The target, a DUF2288 domain-containing protein from Pseudomonadota: MAKSSVKQILPVSGSWFRVLGTKEKPLLERIVFWALIKTEDTEAIVGVPREEIGVIGAVDGWLEDVAGYIEVPPEQVDWLMAHPEELAQYELVWAED

The starting antibody Fv: VH: QVQLQESGPGLVKPSETLSLTCTVSGFSVSDSQLHWVRQAPGKGLEWLGVIPSGEDTKYNTPFTSRLTISVDTSKNQFSLKLSSVTAADTAVYYCARFLIFVLEHWGQGTLVTVSS VL: EIVLTQSPDFQSVTPKEKVTITCRASQSVRSYLHWYQQKPDQSPKLLIKHASRLDSGIPSRFSGSGSGTDFTLTINSLEAEDAATYYCQQSYGYPLTFGQGTKLEIK

Here is the predicted structure of the unmutated complex.
């Protein structure tokens, strides 16, 4: 169990997504909040999707599974969601094969 | 290797329809966001429109009544038609591929002159 | 429509000098501002994408900076082959728009 606390939440401005999965099979999930998560030794800012609002602070592995975050121009959201493989050309830290 | 090449007639008479084809290789038109851009001699670059994979096109406002952009997936080709042309439509026409929010790959361009 | 205004329109420069070209957007385009080089009778060539990322194969004397509304293209130590017209272009919103261009000539 991660021992973290949420210190601050800020609503996302714009069309932000977290990127999950691998370079060959990426997954985009829209986020709705930025959250400052603090543990005894570290702090991090994470993007929280709507489905995880009720479990902020209890969700293990948020940073471990996320390759990064991308802001998508509003007119490009539908395109990128339909063609997530284009993200292989974007500089992210990808999970190992 | 990604390549785009425009082709079509270099001379079009006023009031007629300008037709251009962009032939691509190294990627599929069905998996790509494809744009047309033009440049009048000695002038700047002007965006004309885009066809996303699927059903929608977007045209720059001055061209909405005259411009048609289409794709032929079987030939891996992408096309432009501009009706009712005038001398103001004389330009070099470029096709380009949009990738991660930037027009990254461009064709060599083709000059179309509108003259009586 | 997002208007991009470049400055200067024209500049005559001496080789080895530093050149700065600016692009101002009429509203925020965040980081979706790109720079192109165009030589006579050629298609535009991408130099800088996403405000500051050098495209593959572009010499390191080129750099870009800025976000939001104010952007700069810099050429450190100009070379003769850099004589060209330079355009900024935004991809934040439709219609996609270009700056009016900056022509660089070599003295």
């Amino acid at each position: 169990m991660a021992k973290s606390s949420v210190k601050q939440i800020l609503p996302v401005s714009g069309s932000w997504f977290r990127v999950l999965g691998t370079k060959e099979k990426p997954l985009l999930e829209r986020i709705v909040f930025w959250a400052l998560i603090k543990t005894e030794d570290t702090e991090a800012i994470v993007g929280v999707p709507r489905e995880e609002i009720g479990v902020i602070g209890a969700v293990d592995g948020w940073l471990e599974d996320v390759a990064g975050y991308i802001e998508v121009p509003p007119e490009q959201v539908d395109w990128l969601m339909a063609h997530p493989e284009e993200l292989a050309q974007y500089e992210l830290v990808w999970a190992e094969d | 290797q990604v390549q785009l090449q425009e082709s079509g007639p270099g001379l079009v008479k006023p009031s007629e329809t300008l037709s251009l084809t962009c032939t691509v290789s190294g990627f599929s038109v069905s998996d790509s966001q494809l744009h047309w851009v033009r440049q009048a001699p000695g002038k700047g670059l002007e965006w004309l429109g885009v066809i996303p994979s699927g059903e929608d096109t977007k045209y720059n406002t001055p061209f909405t009544s005259r411009l048609t952009i289409s794709v032929d997936t079987s030939k891996n080709q992408f096309s432009l038609k501009l009706s009712s042309v005038t001398a103001a439509d004389t330009a070099v026409y470029y096709c380009a591929r949009f990738l991660i929010f930037v027009l990254e790959h461009w064709g060599q361009g083709t000059l179309v002159t509108v003259s009586s | 429509e997002i208007v991009l205004t470049q400055s200067p329109d024209f500049q005559s420069v001496t080789p080895k000098e530093k050149v700065t070209i600016t692009c101002r957007a009429s509203q925020s385009v965040r980081s979706y501002l790109h720079w192109y080089q165009q030589k006579p009778d050629q298609s535009p060539k991408l130099l800088i994408k996403h405000a500051s990322r050098l495209d593959s194969g572009i010499p390191s004397r080129f750099s870009g900076s800025g976000s939001g509304t104010d952007f700069t293209l810099t050429i450190n130590s100009l070379e003769a082959e850099d004589a060209a017209t330079y355009y900024c272009q935004q991809s934040y919103g439709y219609p996609l728009t270009f700056g009016q261009g900056t022509k660089l000539e070599i003295k």

Antibody residues carry HC or LC for the heavy or light chain and are numbered sequentially along each chain, not by an antibody scheme. Residues without a chain label belong to the target. All structures and binding outcomes here were computed, and none was measured in an experiment.

The site ran from a strand (Ile70 to Val72) through Pro73 into helical stretches bearing Gln76, Trp79 and Glu86, and on to Tyr90. CDR-H3 laid HC Phe98, HC Leu99, HC Ile100 and HC Phe101 across it. The other heavy-chain loops met Trp79, while the light chain reached Glu71, Pro73 to Gln76, and Tyr90.

The first design, HC P52F + LC Y32F, came out ahead of the start in the prediction. In CDR-H2, HC Phe52 lay against Trp79 as the proline had, perhaps offering the indole a broader surface. In CDR-L1, LC Phe32 gave up the tyrosine's hydrogen bond to the Glu71 backbone, stayed against Glu71 and Pro73, and added Val72. Either swap could have supplied the gain, and both were carried forward in the running best.

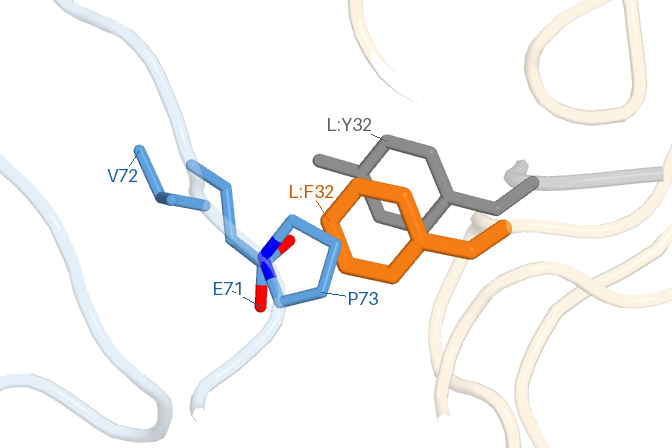
LC Y32F beside Glu71, Val72 and Pro73, with the old side chain gray, the new one orange and target residues blue. Each close-up shows one of several predicted models, with close polar atoms joined by dashes; only those that persist from model to model count as bonds in the text.

HC F98S + HC L99Q ranked far lower than the running best. In CDR-H3, HC Phe98 had rested on Gln76, and HC Leu99 on Glu86 and Gln89. The variant could not be placed reliably, so its contacts were unknown, but making both side chains polar probably removed useful nonpolar cover. Neither swap was kept.

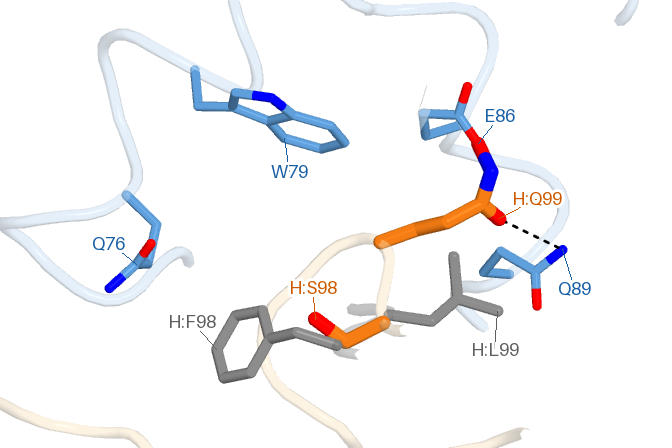
HC F98S + HC L99Q with Gln76, Trp79, Glu86 and Gln89.

HC Q33K + LC R53V was expected to be a much weaker binder and was dropped. HC Gln33 in CDR-H1 had hydrogen-bonded to Gln76 and leaned on Trp79. In the running best, LC Arg53 of CDR-L2 had hydrogen-bonded to Tyr90 and touched Leu92. No dependable arrangement emerged for the variant. Lysine cannot accept a hydrogen bond as glutamine can, and valine lacks arginine's reach, so either might have been responsible.

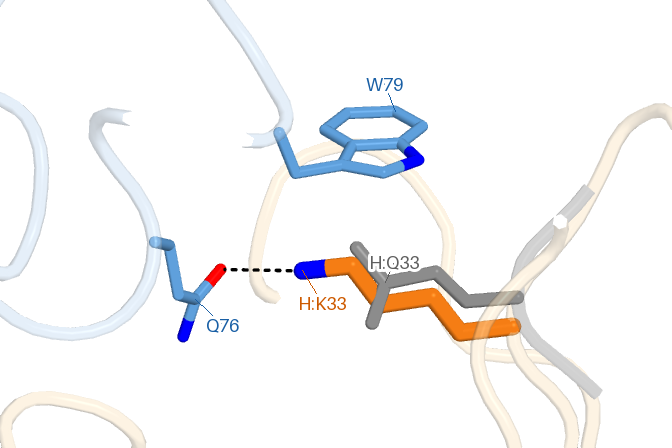
HC Q33K next to Gln76 and Trp79.

With HC L99N + HC F101L, the design fell far behind in the prediction. HC Phe101 had covered Ile70, Val72, Pro73 and Gln76. The leucine kept only Pro73 of these, meeting Tyr90 and forming a backbone hydrogen bond with Gln89, while HC Asn99 merely grazed Ala88 and Gln89. The antibody shifted, and HC Gln33 left Gln76 and Trp79 for Glu86 and Gln89. The original pair, which was retained, seemed to hold the loops in register.

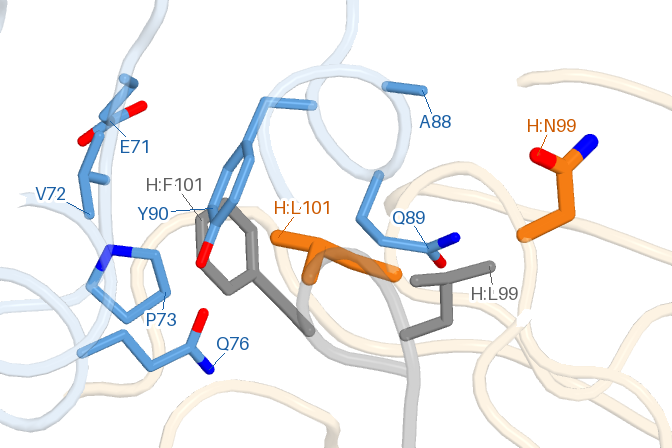
HC L99N + HC F101L among Val72, Pro73, Gln76, Ala88, Gln89 and Tyr90.

HC R97F + LC Y94R ranked much lower and was set aside. HC Arg97, at the base of CDR-H3, had only brushed Gln89, whereas LC Tyr94 in CDR-L3 had lain against Glu75 and hydrogen-bonded to Gln76. An arginine near Glu75 might look attractive, but the prediction settled on no trustworthy complex. An arginine at the base of CDR-H3 often supports the loop, so the damage could have been indirect.

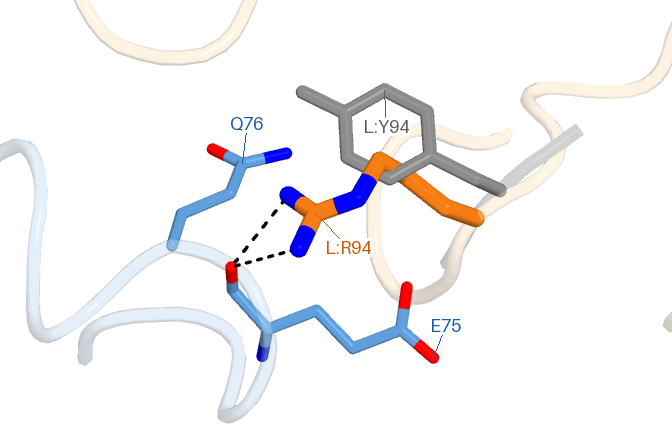
LC Y94R beside Glu75 and Gln76.

LC R30Q + LC Y94F came out behind in the prediction and was not kept. LC Arg30 in CDR-L1 had formed a salt bridge with Glu71 and hydrogen bonds with Ser13. Glutamine hydrogen-bonded to Glu71 but lost the charge pairing and Ser13. LC Phe94 lost the hydrogen bond to Gln76, stayed against Glu75 and bonded to it through the backbone. Elsewhere, HC Ile100 traded Glu86 for Gln89 and HC Phe101 lost Ile70, suggesting that the disturbance reached CDR-H3.

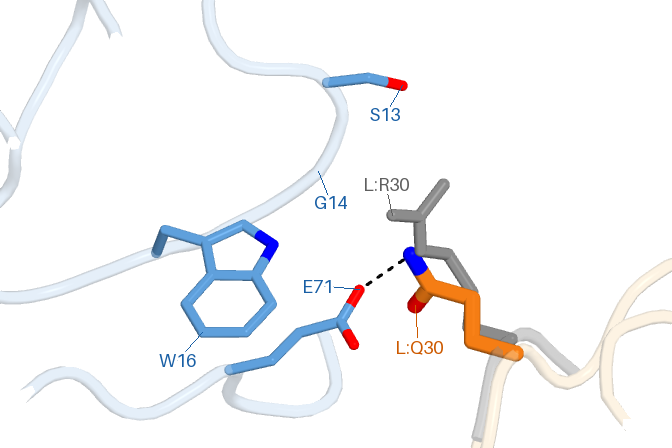
LC R30Q with Ser13, Gly14, Trp16 and Glu71.

A much weaker binder was expected from HC S53R + LC G93P, so the running best stood. HC Ser53 in CDR-H2 had sat against Trp79 and hydrogen-bonded to His83, while LC Gly93 in CDR-L3 had made no lasting contact. The variant's placement was uncertain. Arginine may have crowded the space by Trp79, or proline may have forced an unsuitable bend on CDR-L3.

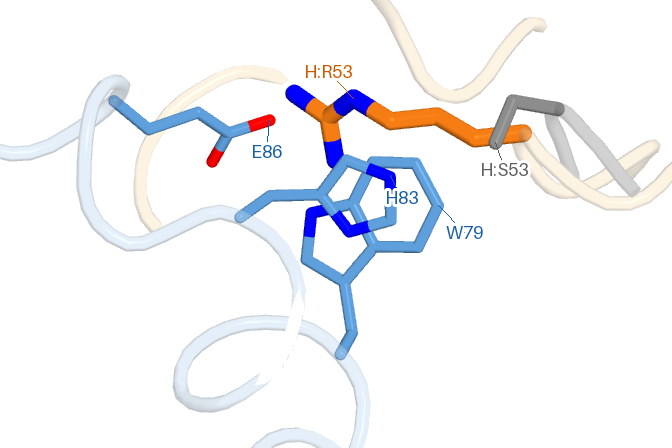
HC S53R laid onto the earlier design's pose, near Trp79, His83 and Glu86.

LC R30S + LC Y94F ranked about level with the running best and did not replace it. LC Ser30 hydrogen-bonded to Glu71 without reaching Ser13, and LC Phe94 again lay against Glu75 with a backbone hydrogen bond. The salt bridge therefore appeared dispensable, at least alongside LC Phe94. The contacts at LC position 30 did not explain why serine fared better than glutamine.

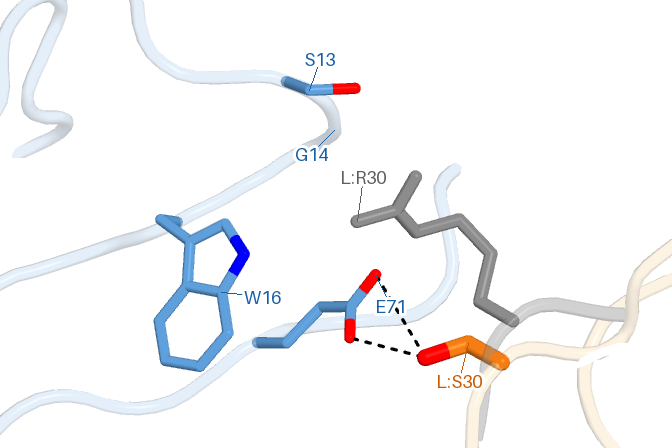
LC R30S with Ser13, Gly14, Trp16 and Glu71.

HC L99K + LC G93P came out far behind in the prediction and was discarded. Lysine might have paired with Glu86, which HC Leu99 had touched along with Gln89, but no reliable complex supported that idea. The site may have preferred leucine's branched nonpolar shape, although the proline replacing the flexible, noncontacting LC Gly93 was an equally plausible cause.

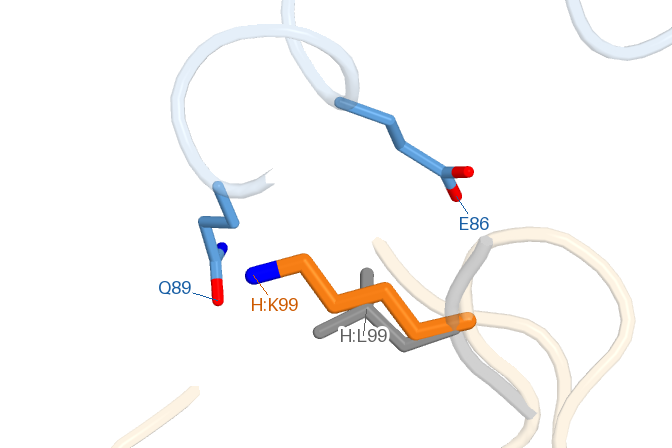
HC L99K laid onto the earlier design's pose, beside Glu86 and Gln89.

LC R30G + LC Y92V ranked far lower, leaving the running best unchanged. Glycine removed the side chain that had engaged Ser13 and Glu71, and valine replaced the CDR-L3 ring that had rested on Pro74. The new contacts could not be read with confidence. Aromatic rings stack well on proline, so that loss may have mattered, as may a looser CDR-L1.

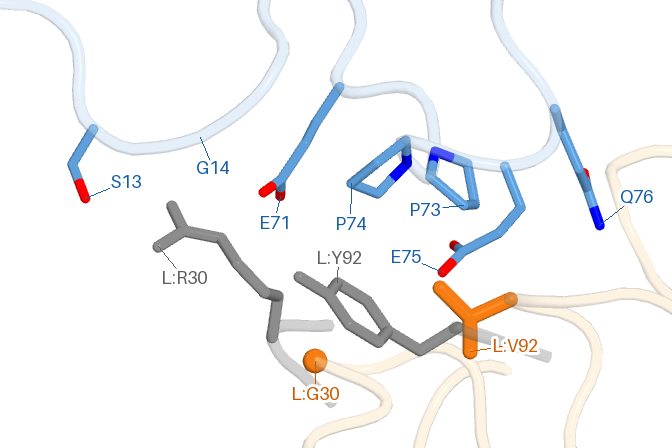
LC R30G + LC Y92V with Ser13, Glu71, Pro73, Pro74 and Glu75.

LC G93L + LC Y94F was expected to be a stronger binder and became the running best. Where glycine had offered no stable contact, LC Leu93 lay against Glu75, probably along the nonpolar part of its side chain. LC Phe94 again exchanged the Gln76 hydrogen bond for a backbone one to Glu75, and LC Tyr92 gained Pro73. The leucine was a tempting explanation, but neither swap was tried alone, and both were carried forward.

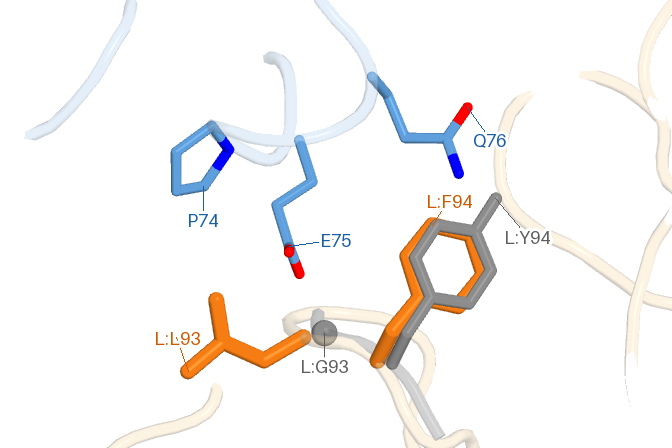
LC G93L + LC Y94F beside Pro74, Glu75 and Gln76.

LC S31Y + LC H50W ranked far below this new running best and was dropped. LC Tyr31 in CDR-L1 only skimmed Glu71, as the serine had. LC Trp50 in CDR-L2 pressed on Tyr90, which the histidine had scarcely reached. However, the antibody shifted: HC Ser53 lost Trp79, HC Ile100 lost Glu86 and HC Phe101 lost Ile70. Added light-chain bulk seemed to buy a local contact at the heavy chain's expense.

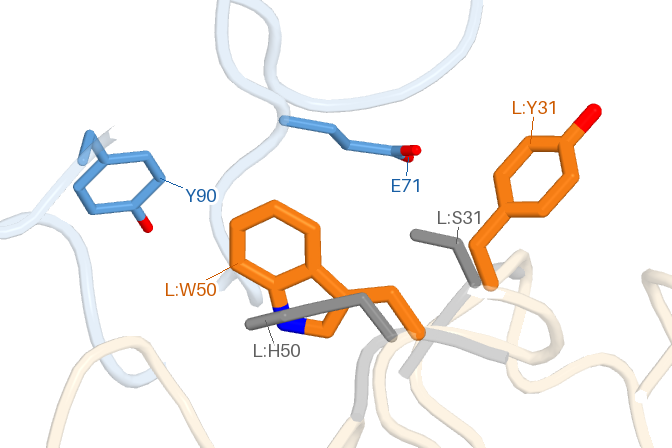
LC S31Y + LC H50W with Glu71 and Tyr90.

The prediction put HC S32G + HC F101H far behind, and neither swap was kept. HC Ser32 in CDR-H1 had only a glancing contact with Trp79, whereas HC Phe101 had spanned Ile70, Val72, Pro73 and Gln76. The variant found no convincing position. A smaller, more polar histidine probably suited that largely hydrophobic patch poorly, though glycine could also have loosened CDR-H1.

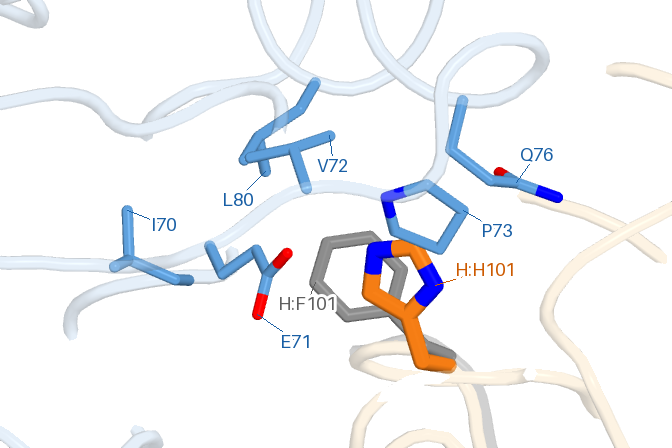
HC F101H laid onto the earlier design's pose, among Ile70, Val72, Pro73, Gln76 and Leu80.

HC I100V + LC R30Y was expected to bind much more weakly and was set aside. HC Ile100 had nestled against Glu86, Leu87 and Tyr90, and LC Arg30 had linked Ser13 and Glu71. With no dependable structure, the cause stayed open: valine may have underfilled its space, or a rigid tyrosine ring may have fitted badly beside Glu71.

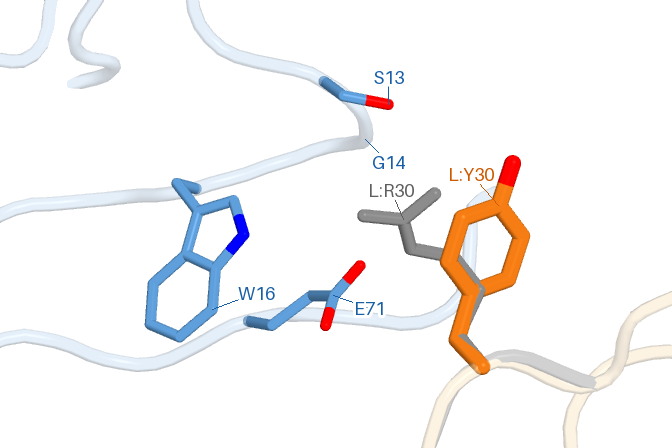
LC R30Y laid onto the earlier design's pose, near Ser13, Gly14, Trp16 and Glu71.

HC S32A + LC F32R ranked much lower and was not adopted. HC Ser32 had been at the fringe of Trp79, while LC Phe32 had covered Glu71, Val72 and Pro73. The variant's contacts were unresolved. Despite the nearby glutamate, a charge over valine and proline was probably unfavorable, although the alanine's share could not be separated.

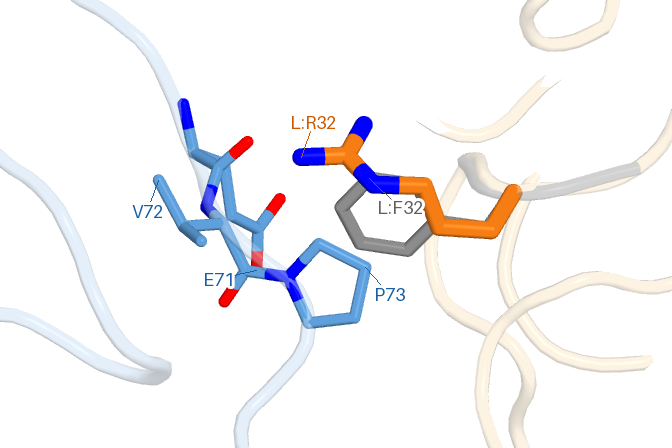
LC F32R laid onto the earlier design's pose, beside Glu71, Val72 and Pro73.

The best design overall carried HC P52F + LC Y32F + LC G93L + LC Y94F. It ranked far higher than the start, and its interface was predicted with moderate confidence.

Its sequence: VH: QVQLQESGPGLVKPSETLSLTCTVSGFSVSDSQLHWVRQAPGKGLEWLGVIFSGEDTKYNTPFTSRLTISVDTSKNQFSLKLSSVTAADTAVYYCARFLIFVLEHWGQGTLVTVSS VL: EIVLTQSPDFQSVTPKEKVTITCRASQSVRSFLHWYQQKPDQSPKLLIKHASRLDSGIPSRFSGSGSGTDFTLTINSLEAEDAATYYCQQSYLFPLTFGQGTKLEIK

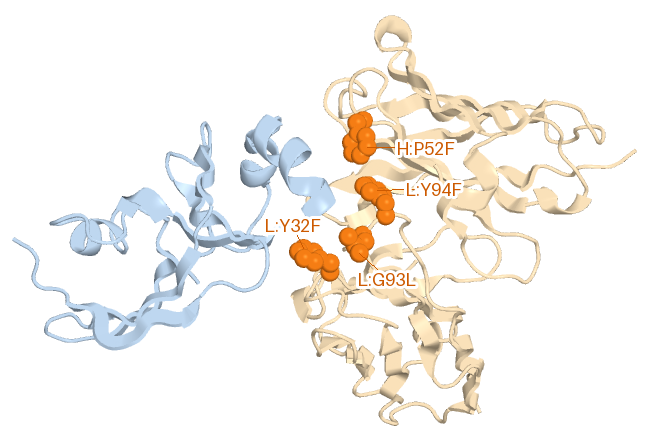
The whole final complex, with the target pale blue, the antibody pale orange and side chains that differ from the start as orange spheres.

The predictions favored a binder with a nonpolar CDR-H3: HC Phe101 over Ile70, Val72 and Pro73, HC Ile100 against Leu87 and Tyr90, HC Leu99 on Glu86 and HC Phe98 on Gln76. Around it they favored rings at HC 52 for Trp79, LC 32 for Val72 and Pro73, and LC 92 for Pro73 and Pro74, with LC Leu93 and LC Phe94 against Glu75. HC Gln33 supplied a hydrogen bond to Gln76, and LC 30 faced Glu71 with arginine or, in one pairing, serine. Because swaps came in pairs, each preference remained an inference. The predictions disfavored designs that made CDR-H3 side chains smaller or more polar, put proline at LC 93, enlarged LC 31 and LC 50 together, or introduced positive charges at the interface, even beside the target's glutamates.